# Mutating a minibinder against a BolA family regulator

The target is a bacterial BolA family transcriptional regulator.

Target sequence: MASKKLKQKIYDSLKSGYFSETTDLVDVSDGFDDLVHVVIVSRKFDGKLARERHNLIWSELTKQLSNEEWGHVSLSIGASPEDVKTL

Starting binder sequence: MSEKDEMLEEMEMIARAVEREFDEEVGRIMLRIVDELRENRDSVSEDELYVFLQFFLLFYFVYRIKNQ

Backbone model:
Amino acid sequence: MASKKLKQKIYDSLKSGYFSETTDLVDVSDGFDDLVHVVIVSRKFDGKLARERHNLIWSELTKQLSNEEWGHVSLSIGASPEDVKTL
Amino acid sequence: MSEKDEMLEEMEMIARAVEREFDEEVGRIMLRIVDELRENRDSVSEDELYVFLQFFLLFYFVYRIKNQ
């Protein structure tokens, strides 16, 4: 399990930074071993390709966190509100 | 451990989390999907497996927000 402090820091960094809209959803959960998964739902992903979404997320992660901290993020997903609605 | 094996283990972990925390029946179905992918790993590319992993994570997220 990843550290609760690390998960909270990742959440706070994303939600207070680029993905700070009140309608933005950020979920940080345990991955395998001590790794972390990140899900972000935001209109900022509307109409964007997967590569563009990846770049938006990782630009923010690398700005806010140390190499050791973001190195725990093994999987990240950017979804639009429409993507989630169709589930 | 190969990249495919790592992704399959992450998918299994997510499926078990769904089974134990949210919906036993759905979690079992997800575990069955992992078993099929594992048996057919030579026929499934890393890119295809990554798509399954992303779907598993997004699906788990939907359960998490429903239970908040």
């Amino acid at each position: 399990m990843a550290s609760k402090k690390l998960k909270q820091k990742i959440y706070d960094s994303l939600k207070s930074g680029y993905f700070s809209e009140t309608t933005d959803l950020v979920d940080v959960s345990d991955g395998f071993d001590d790794l972390v998964h990140v899900v972000i739902v935001s209109r900022k992903f509307d109409g964007k390709l997967a590569r563009e979404r990846h770049n938006l997320i990782w630009s923010e992660l690398t700005k806010q966190l140390s190499n050791e901290e973001w190195g725990h993020v093994s999987l990240s997903i950017g979804a639009s509100p429409e993507d989630v609605k169709t589930l | 451990m190969s990249e495919k094996d790592e992704m399959l283990e992450e998918m299994e972990m997510i499926a078990r989390a769904v089974e134990r925390e949210f919906d036993e029946e759905v979690g079992r179905i997800m575990l069955r999907i992992v078993d099929e992918l594992r048996e057919n790993r030579d026929s499934v590319s890393e890119d295809e497996l990554y798509v399954f992993l992303q779907f598993f994570l997004l699906f788990y997220f939907v359960y998490r927000i429903k239970n908040q």

Every structure and outcome here comes from computational prediction rather than measurement.

## Round 1: Arg64Tyr

Problem: Arg64, on the binder's third helix, forms a salt bridge with target Asp27. Where does Arg64Tyr stand against its parent, the starting design?

Solution: Far behind in predicted binding, so the parent stays. The model cannot place the variant reliably, perhaps because neutral tyrosine cannot replace the charge pairing.

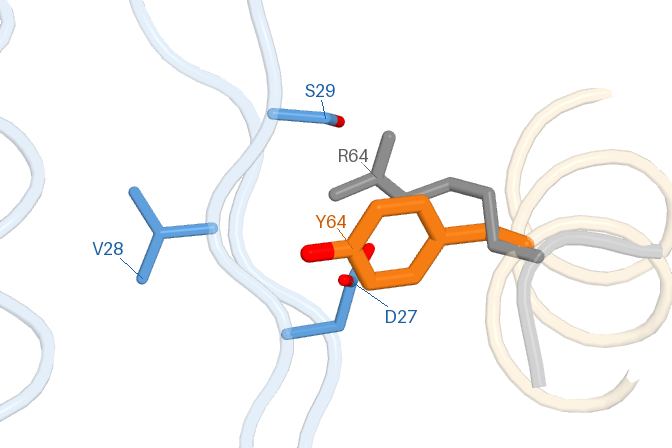
Arg64Tyr laid onto the parent's pose, with the old side chain gray, the new one orange, and target Asp27, Val28 and Ser29 blue. The close-ups each come from a single predicted structure, whose polar contacts are dashed; the text goes by what most predictions agree on, which may be fewer bonds.

## Round 2: Tyr50Phe

Problem: Binder Tyr50, also on helix 3, rests against target Leu75. Gain, loss or no change from Tyr50Phe?

Solution: A predicted gain, making this the new parent. Phe50 keeps that contact, while binder Glu10 and Met13 add packing against target His37 and Phe32, respectively. Shedding the hydroxyl probably suits the nonpolar leucine.

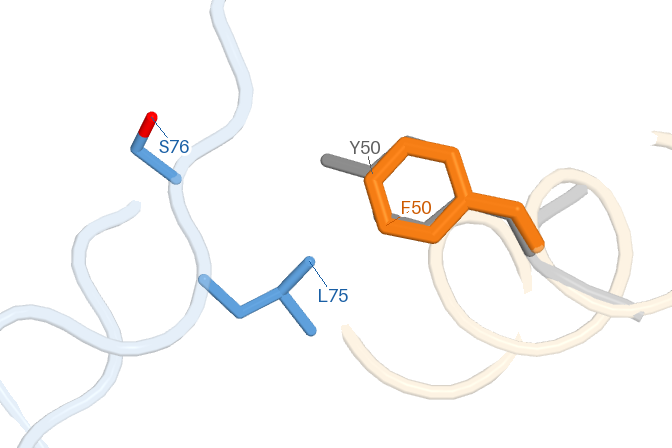
Tyr50Phe beside target Leu75 and Ser76.

## Round 3: Met13Lys, Phe59Ile, Phe61Trp

Problem: Binder Met13, on helix 1, touches target Gly31 and Phe32. On helix 3, Phe59 has no steady partner, and Phe61 covers target strand residues Leu25, Asp27, Val39 and Val41. Where does the triple mutant land?

Solution: Below the parent in the prediction, so it is dropped. Lys13 keeps only Phe32, Ile59 remains unengaged, and Trp61 adds target Val84 and a hydrogen bond to Asp27. The binder shifts, losing some packing against target His37 and Leu75. No single mutation can be blamed.

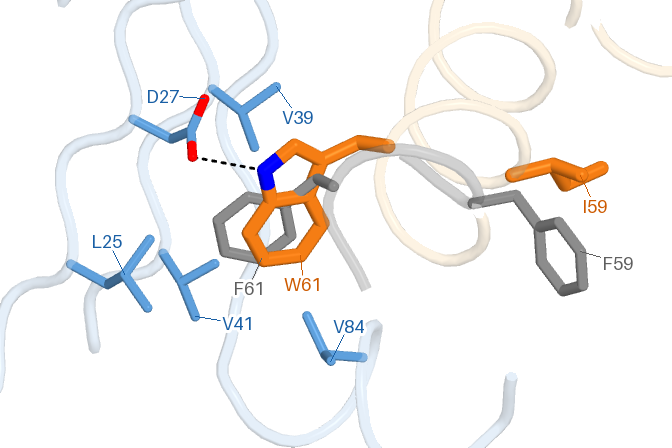
Phe61Trp and Phe59Ile with target Leu25, Asp27, Val39, Val41 and Val84.

## Round 4: Glu10Arg, Met13Gln, Phe61Leu

Problem: Binder Glu10, on helix 1, hydrogen-bonds to target His37, Met13 meets target Gly31 and Phe32, and Phe61 covers the strands. Where does this combination stand?

Solution: It is predicted far behind the parent and discarded. No dependable pose emerges, so contacts cannot explain the loss.

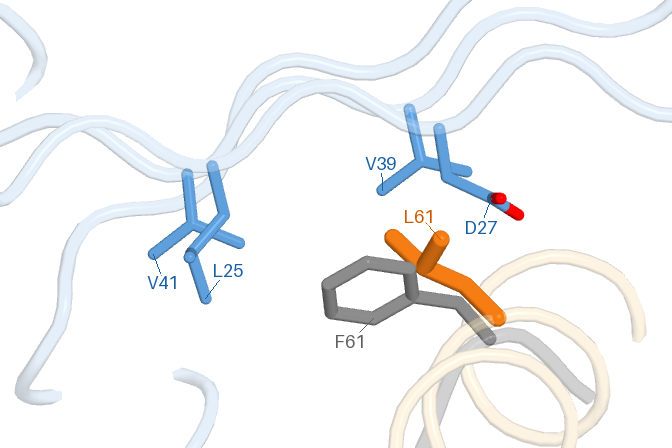
Phe61Leu laid onto the parent's pose, with target Leu25, Asp27, Val39 and Val41.

## Round 5: Met13Lys

Problem: Binder Met13 lies against target Gly31 and Phe32. Gain, loss or no change from Met13Lys alone?

Solution: A large predicted loss, and the parent stays. Lys13 retains Phe32 but leaves Gly31, and binder Ile14 loses target His37. In this parent, uncharged methionine seems to fit better.

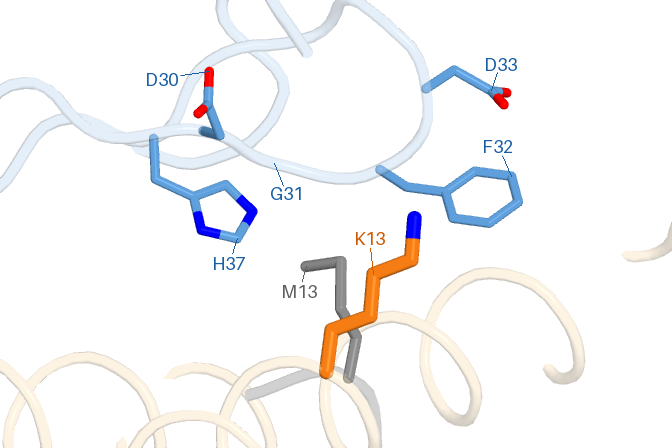
Met13Lys near target Gly31, Phe32 and His37.

## Round 6: Glu9Asp, Glu10Asp, Arg64Gln

Problem: Binder Glu9 touches target Phe32, Glu10 bonds to target His37, and Arg64 pairs with target Asp27. Where does shortening all three leave the design?

Solution: Far below the parent, as modelled, so it is dropped. Both aspartates keep their partners, but Gln64 only grazes Asp27. The missing salt bridge is a plausible cause, though not an isolated one.

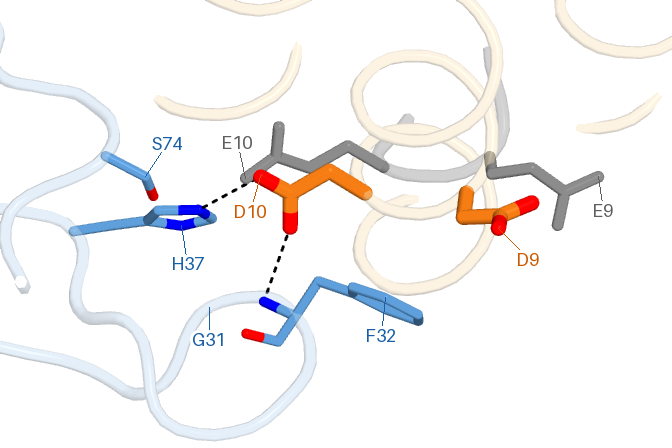
Glu10Asp and Glu9Asp with target Phe32, His37 and Ser74.

## Round 7: Leu57Ala

Problem: Binder Leu57, midway along helix 3, nestles among target His37, Val39, Leu75 and Ile77. Where does Leu57Ala stand?

Solution: Far behind in predicted binding, and the parent remains. Ala57 just brushes Leu75 and Ile77, apparently giving up hydrophobic packing with too little in return.

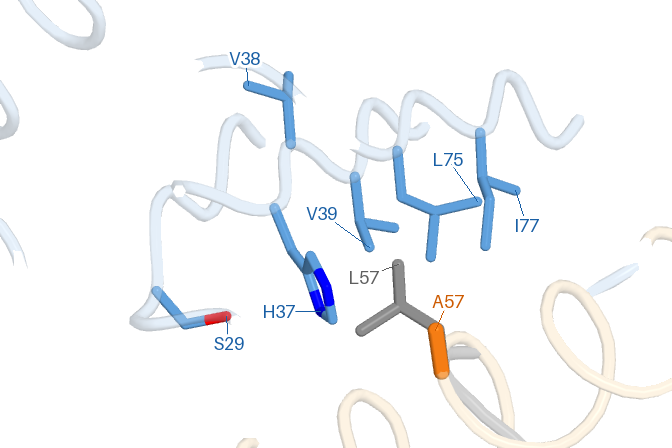
Leu57Ala facing target His37, Val39, Leu75 and Ile77.

## Round 8: Leu58Tyr

Problem: Binder Leu58, on helix 3, sits against target Ile77 and Leu87. Gain, loss or no change from Leu58Tyr?

Solution: A large computed loss, so leucine stays. The variant's placement is uncertain; tyrosine may be too bulky and polar for this spot.

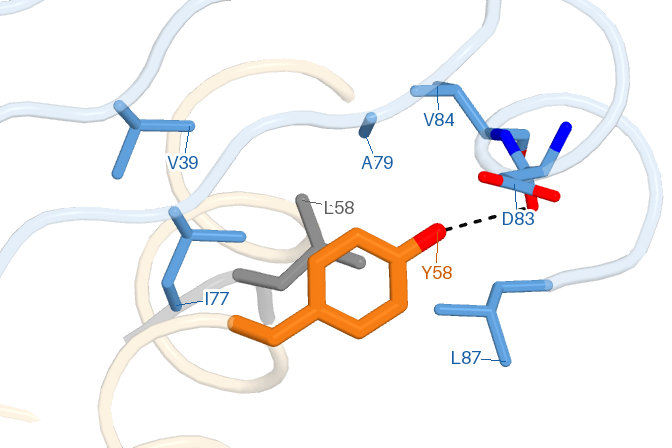
Leu58Tyr near target Ile77, Ala79 and Leu87.

## Round 9: Leu53Asn

Problem: Binder Leu53, on helix 3, leans on target Leu75. Where does Leu53Asn land?

Solution: Far below the parent in the prediction, and it is rejected. Asn53 still reaches Leu75, but a polar amide is probably a poor partner for a hydrocarbon side chain.

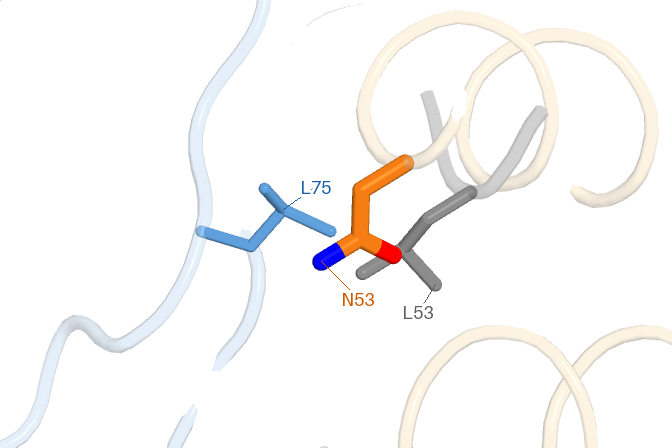
Leu53Asn beside target Leu75.

## Round 10: Glu10Tyr, Leu53Lys, Phe61Trp

Problem: Binder Glu10 bonds to target His37, Leu53 meets target Leu75, and Phe61 covers the strands. Where does this trio stand?

Solution: Predicted binding falls far behind the parent, which stays. The model settles on no pose. A charge beside Leu75 may contribute, but the effects cannot be separated.

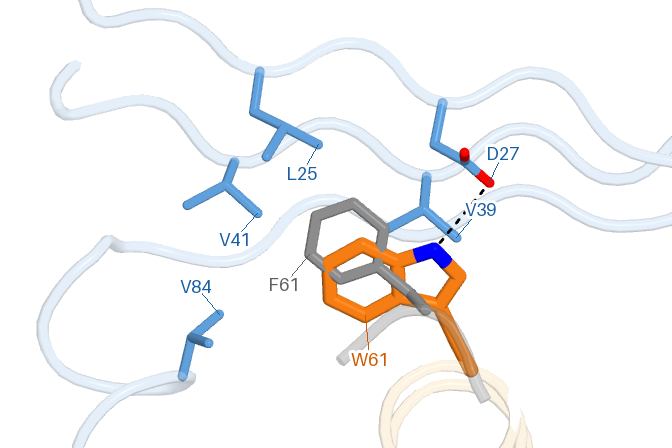
Phe61Trp with target Leu25, Asp27, Val39, Val41 and Val84.

## Round 11: Leu57Gly

Problem: Binder Leu57 contacts target His37, Val39, Leu75 and Ile77. Gain, loss or no change from removing its side chain?

Solution: A large predicted gain, giving a new parent. Gly57 hardly reaches Leu75 and Ile77, and the binder repositions. Its Ile14 leaves target His37 and, with Ala17, settles against target Phe32, while its Asp47 forms a salt bridge with target Arg51. Glycine usually destabilizes helices, but here it may permit a fit that even alanine's methyl group obstructs.

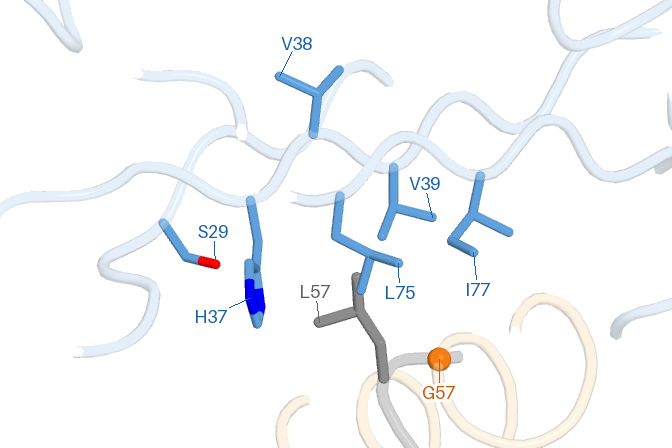
Leu57Gly facing target His37, Val39, Leu75 and Ile77.

## Round 12: Phe55His

Problem: Binder Phe55, on helix 3, makes no consistent target contact. Where does Phe55His land?

Solution: About on par in the prediction, so the parent is kept. His55 also finds no steady partner, which likely explains the tolerance.

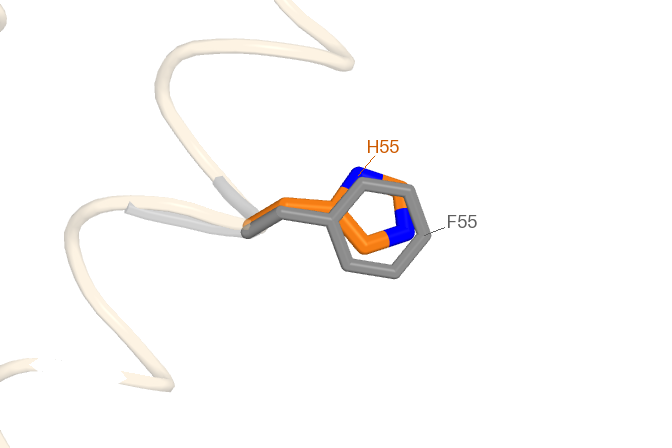
Phe55His, with no target residue near enough to draw.

## Round 13: Gly57Trp

Problem: Binder Gly57 skims target Leu75 and Ile77. Where does Gly57Trp stand?

Solution: Far behind the parent in predicted binding, so glycine stays. No reliable complex appears, suggesting that the shifted helix leaves no room for an indole ring.

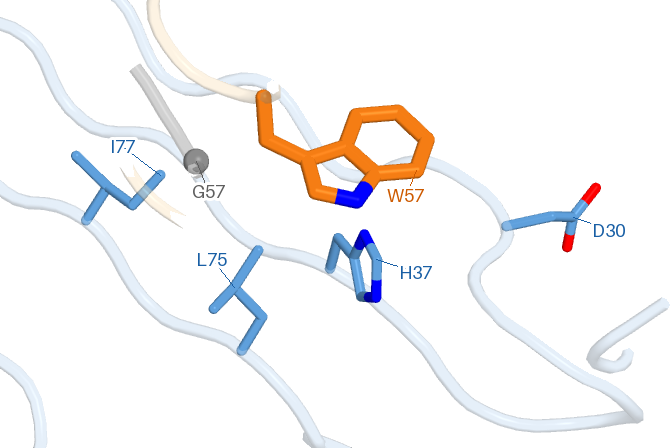
Gly57Trp with target Asp30, His37, Leu75 and Ile77.

## Round 14: Met13Ile

Problem: Binder Met13 now touches only target Phe32. Gain, loss or no change from Met13Ile?

Solution: A large modelled loss, and the parent stays. Ile13 holds Phe32, but binder Glu10, Ile14 and Ala17 all lose it. Branching near the backbone may disturb their shared grip on the ring.

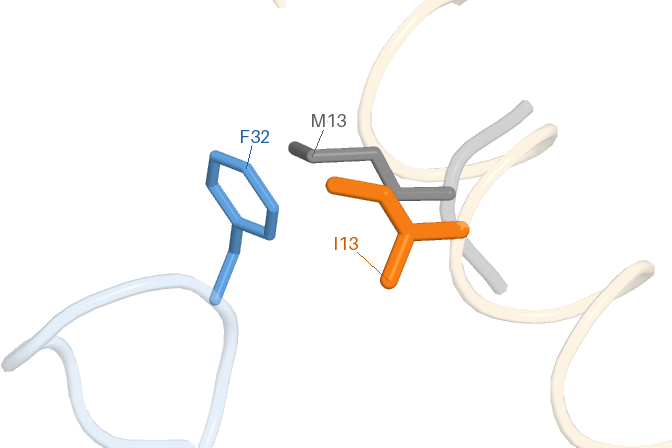
Met13Ile beside target Phe32.

## Round 15: Glu10Ser, Leu53Gln, Val62Ala

Problem: Binder Glu10 engages target Phe32 and His37, Leu53 meets target Leu75, and Val62, on helix 3, touches target Leu87. Where does this variant land?

Solution: Far below the parent, as computed, and it is dropped. Ser10 loses the His37 hydrogen bond and scarcely reaches Phe32, while Gln53 and Ala62 keep their partners. Lost reach and added polarity could both matter.

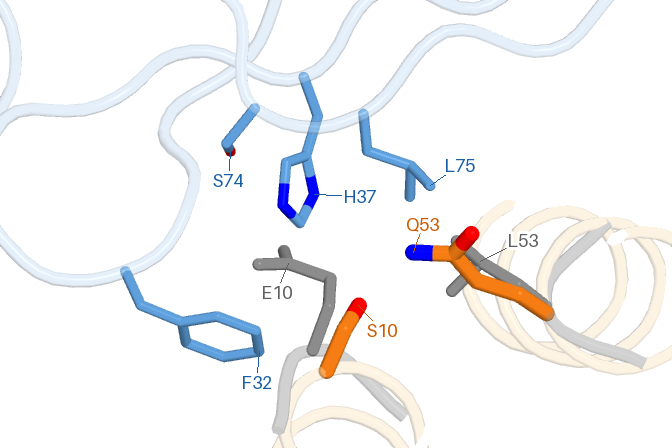
Glu10Ser and Leu53Gln with target Phe32, His37, Ser74 and Leu75.

## Round 16: Met13Lys, Phe59Ile, Lys66Arg

Problem: Binder Met13 rests on target Phe32, while Phe59 and Lys66, on helix 3, graze target Leu87. Where does this combination stand?

Solution: Ahead in predicted binding, so all three mutations carry forward. Lys13 keeps Phe32, and Ile59 still grazes Leu87. Arg66 hydrogen-bonds to that leucine's backbone, and binder Phe55 gains packing there. A firmer hold on the target's end may help, though no mutation earns sole credit. Met13Lys hurts an earlier parent, so its effect may depend on pose and companions.

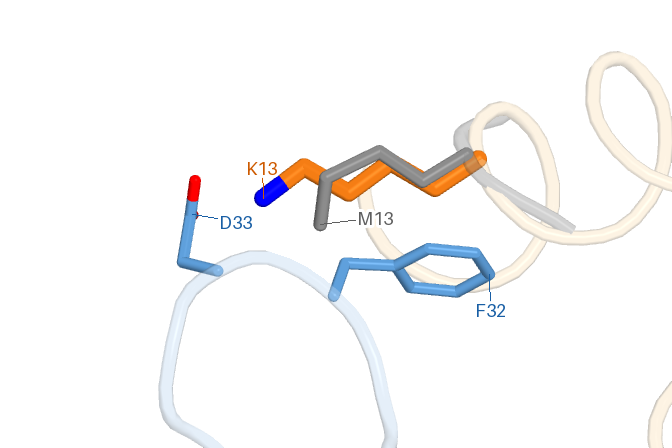
Met13Lys near target Phe32 and Asp33.

## Round 17: Glu10Tyr, Glu19Lys, Phe61Trp

Problem: Binder Glu10 engages target Phe32 and His37, Glu19 on helix 1 has no regular partner, and Phe61 covers the strands. Gain, loss or no change?

Solution: Essentially no predicted change, and the parent stays. Tyr10 adds target Ser74 and Leu75, Lys19 remains free, and Trp61 adds target Val84 and a hydrogen bond to target Asp27. However, binder Arg64 loses its salt bridge and Gln54 leaves target Ile77, so gains and losses may cancel.

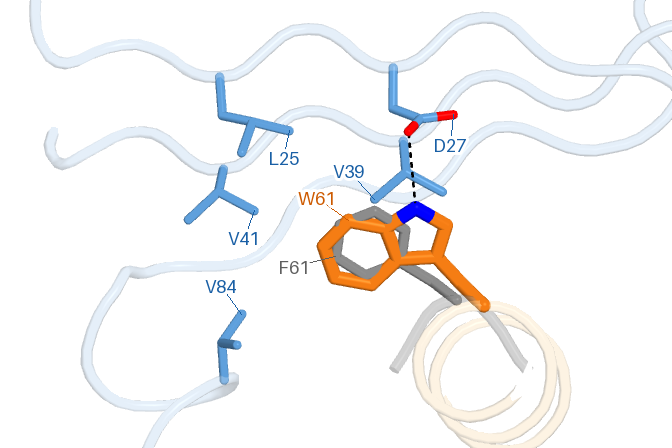
Phe61Trp among target Leu25, Asp27, Val39, Val41 and Val84.

## Round 18: Leu58Tyr

Problem: Binder Leu58 now fits among target Ile77, Ala79, Asp83 and Leu87. Where does Leu58Tyr land against this parent?

Solution: Below it in the prediction, so leucine stays. Tyr58 keeps Leu87 and hydrogen-bonds to the Asp83 backbone but loses Ile77 and Ala79, while binder Phe61 loses target Leu25 and Val41. The new bond apparently cannot repay the lost packing.

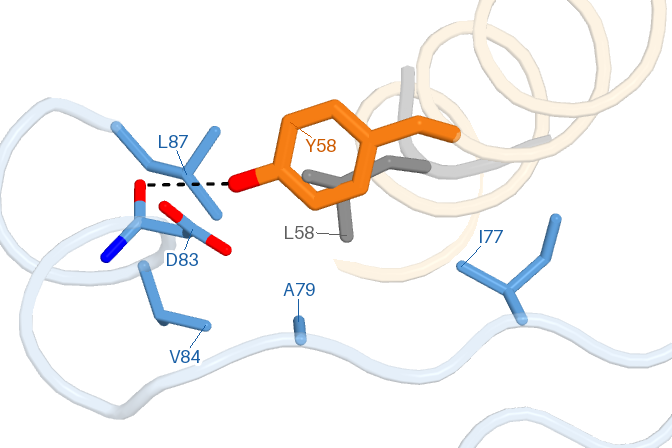
Leu58Tyr with target Ile77, Ala79, Asp83 and Leu87.

## The resulting design

The best design comes from round 16 and carries Met13Lys, Tyr50Phe, Leu57Gly, Phe59Ile and Lys66Arg. It is predicted to bind far better than the start, with a confidently modelled interface.

Final binder sequence: MSEKDEMLEEMEKIARAVEREFDEEVGRIMLRIVDELRENRDSVSEDELFVFLQFFGLIYFVYRIRNQ

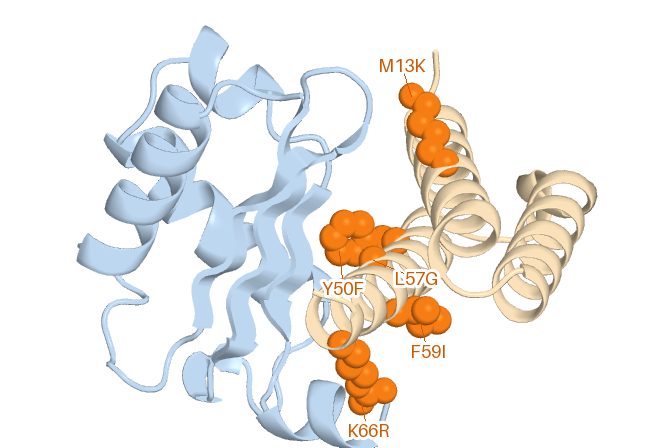
The final complex, with the target pale blue, the binder pale orange, and side chains that differ from the start as orange spheres.

## What this target wants

The predictions favor a largely nonpolar helix 3 laid across the target's strands. Binder Leu53 meets target Leu75, binder Leu58 fits between target Ile77 and Leu87, and an aromatic ring at binder position 61 covers target Leu25, Val39 and Val41. Phenylalanine is preferred to tyrosine at binder position 50, which ends up against target Ala50, Arg51 and His54. Glycine does best of the residues tried at 57, apparently by letting the binder reseat.

Around this core, the favored design gathers binder Glu10, Lys13, Ile14 and Ala17 on target Phe32, with Glu10 long enough to hydrogen-bond to target His37. Binder Asp47 and Arg64 pair with the opposite charges of target Arg51 and Asp27, and binder Arg66 bonds to the backbone of target Leu87.

In the binder, the predictions disfavor polar residues at 53, alanine or tryptophan at 57, tyrosine at 58, isoleucine at 13 and neutral replacements for Arg64.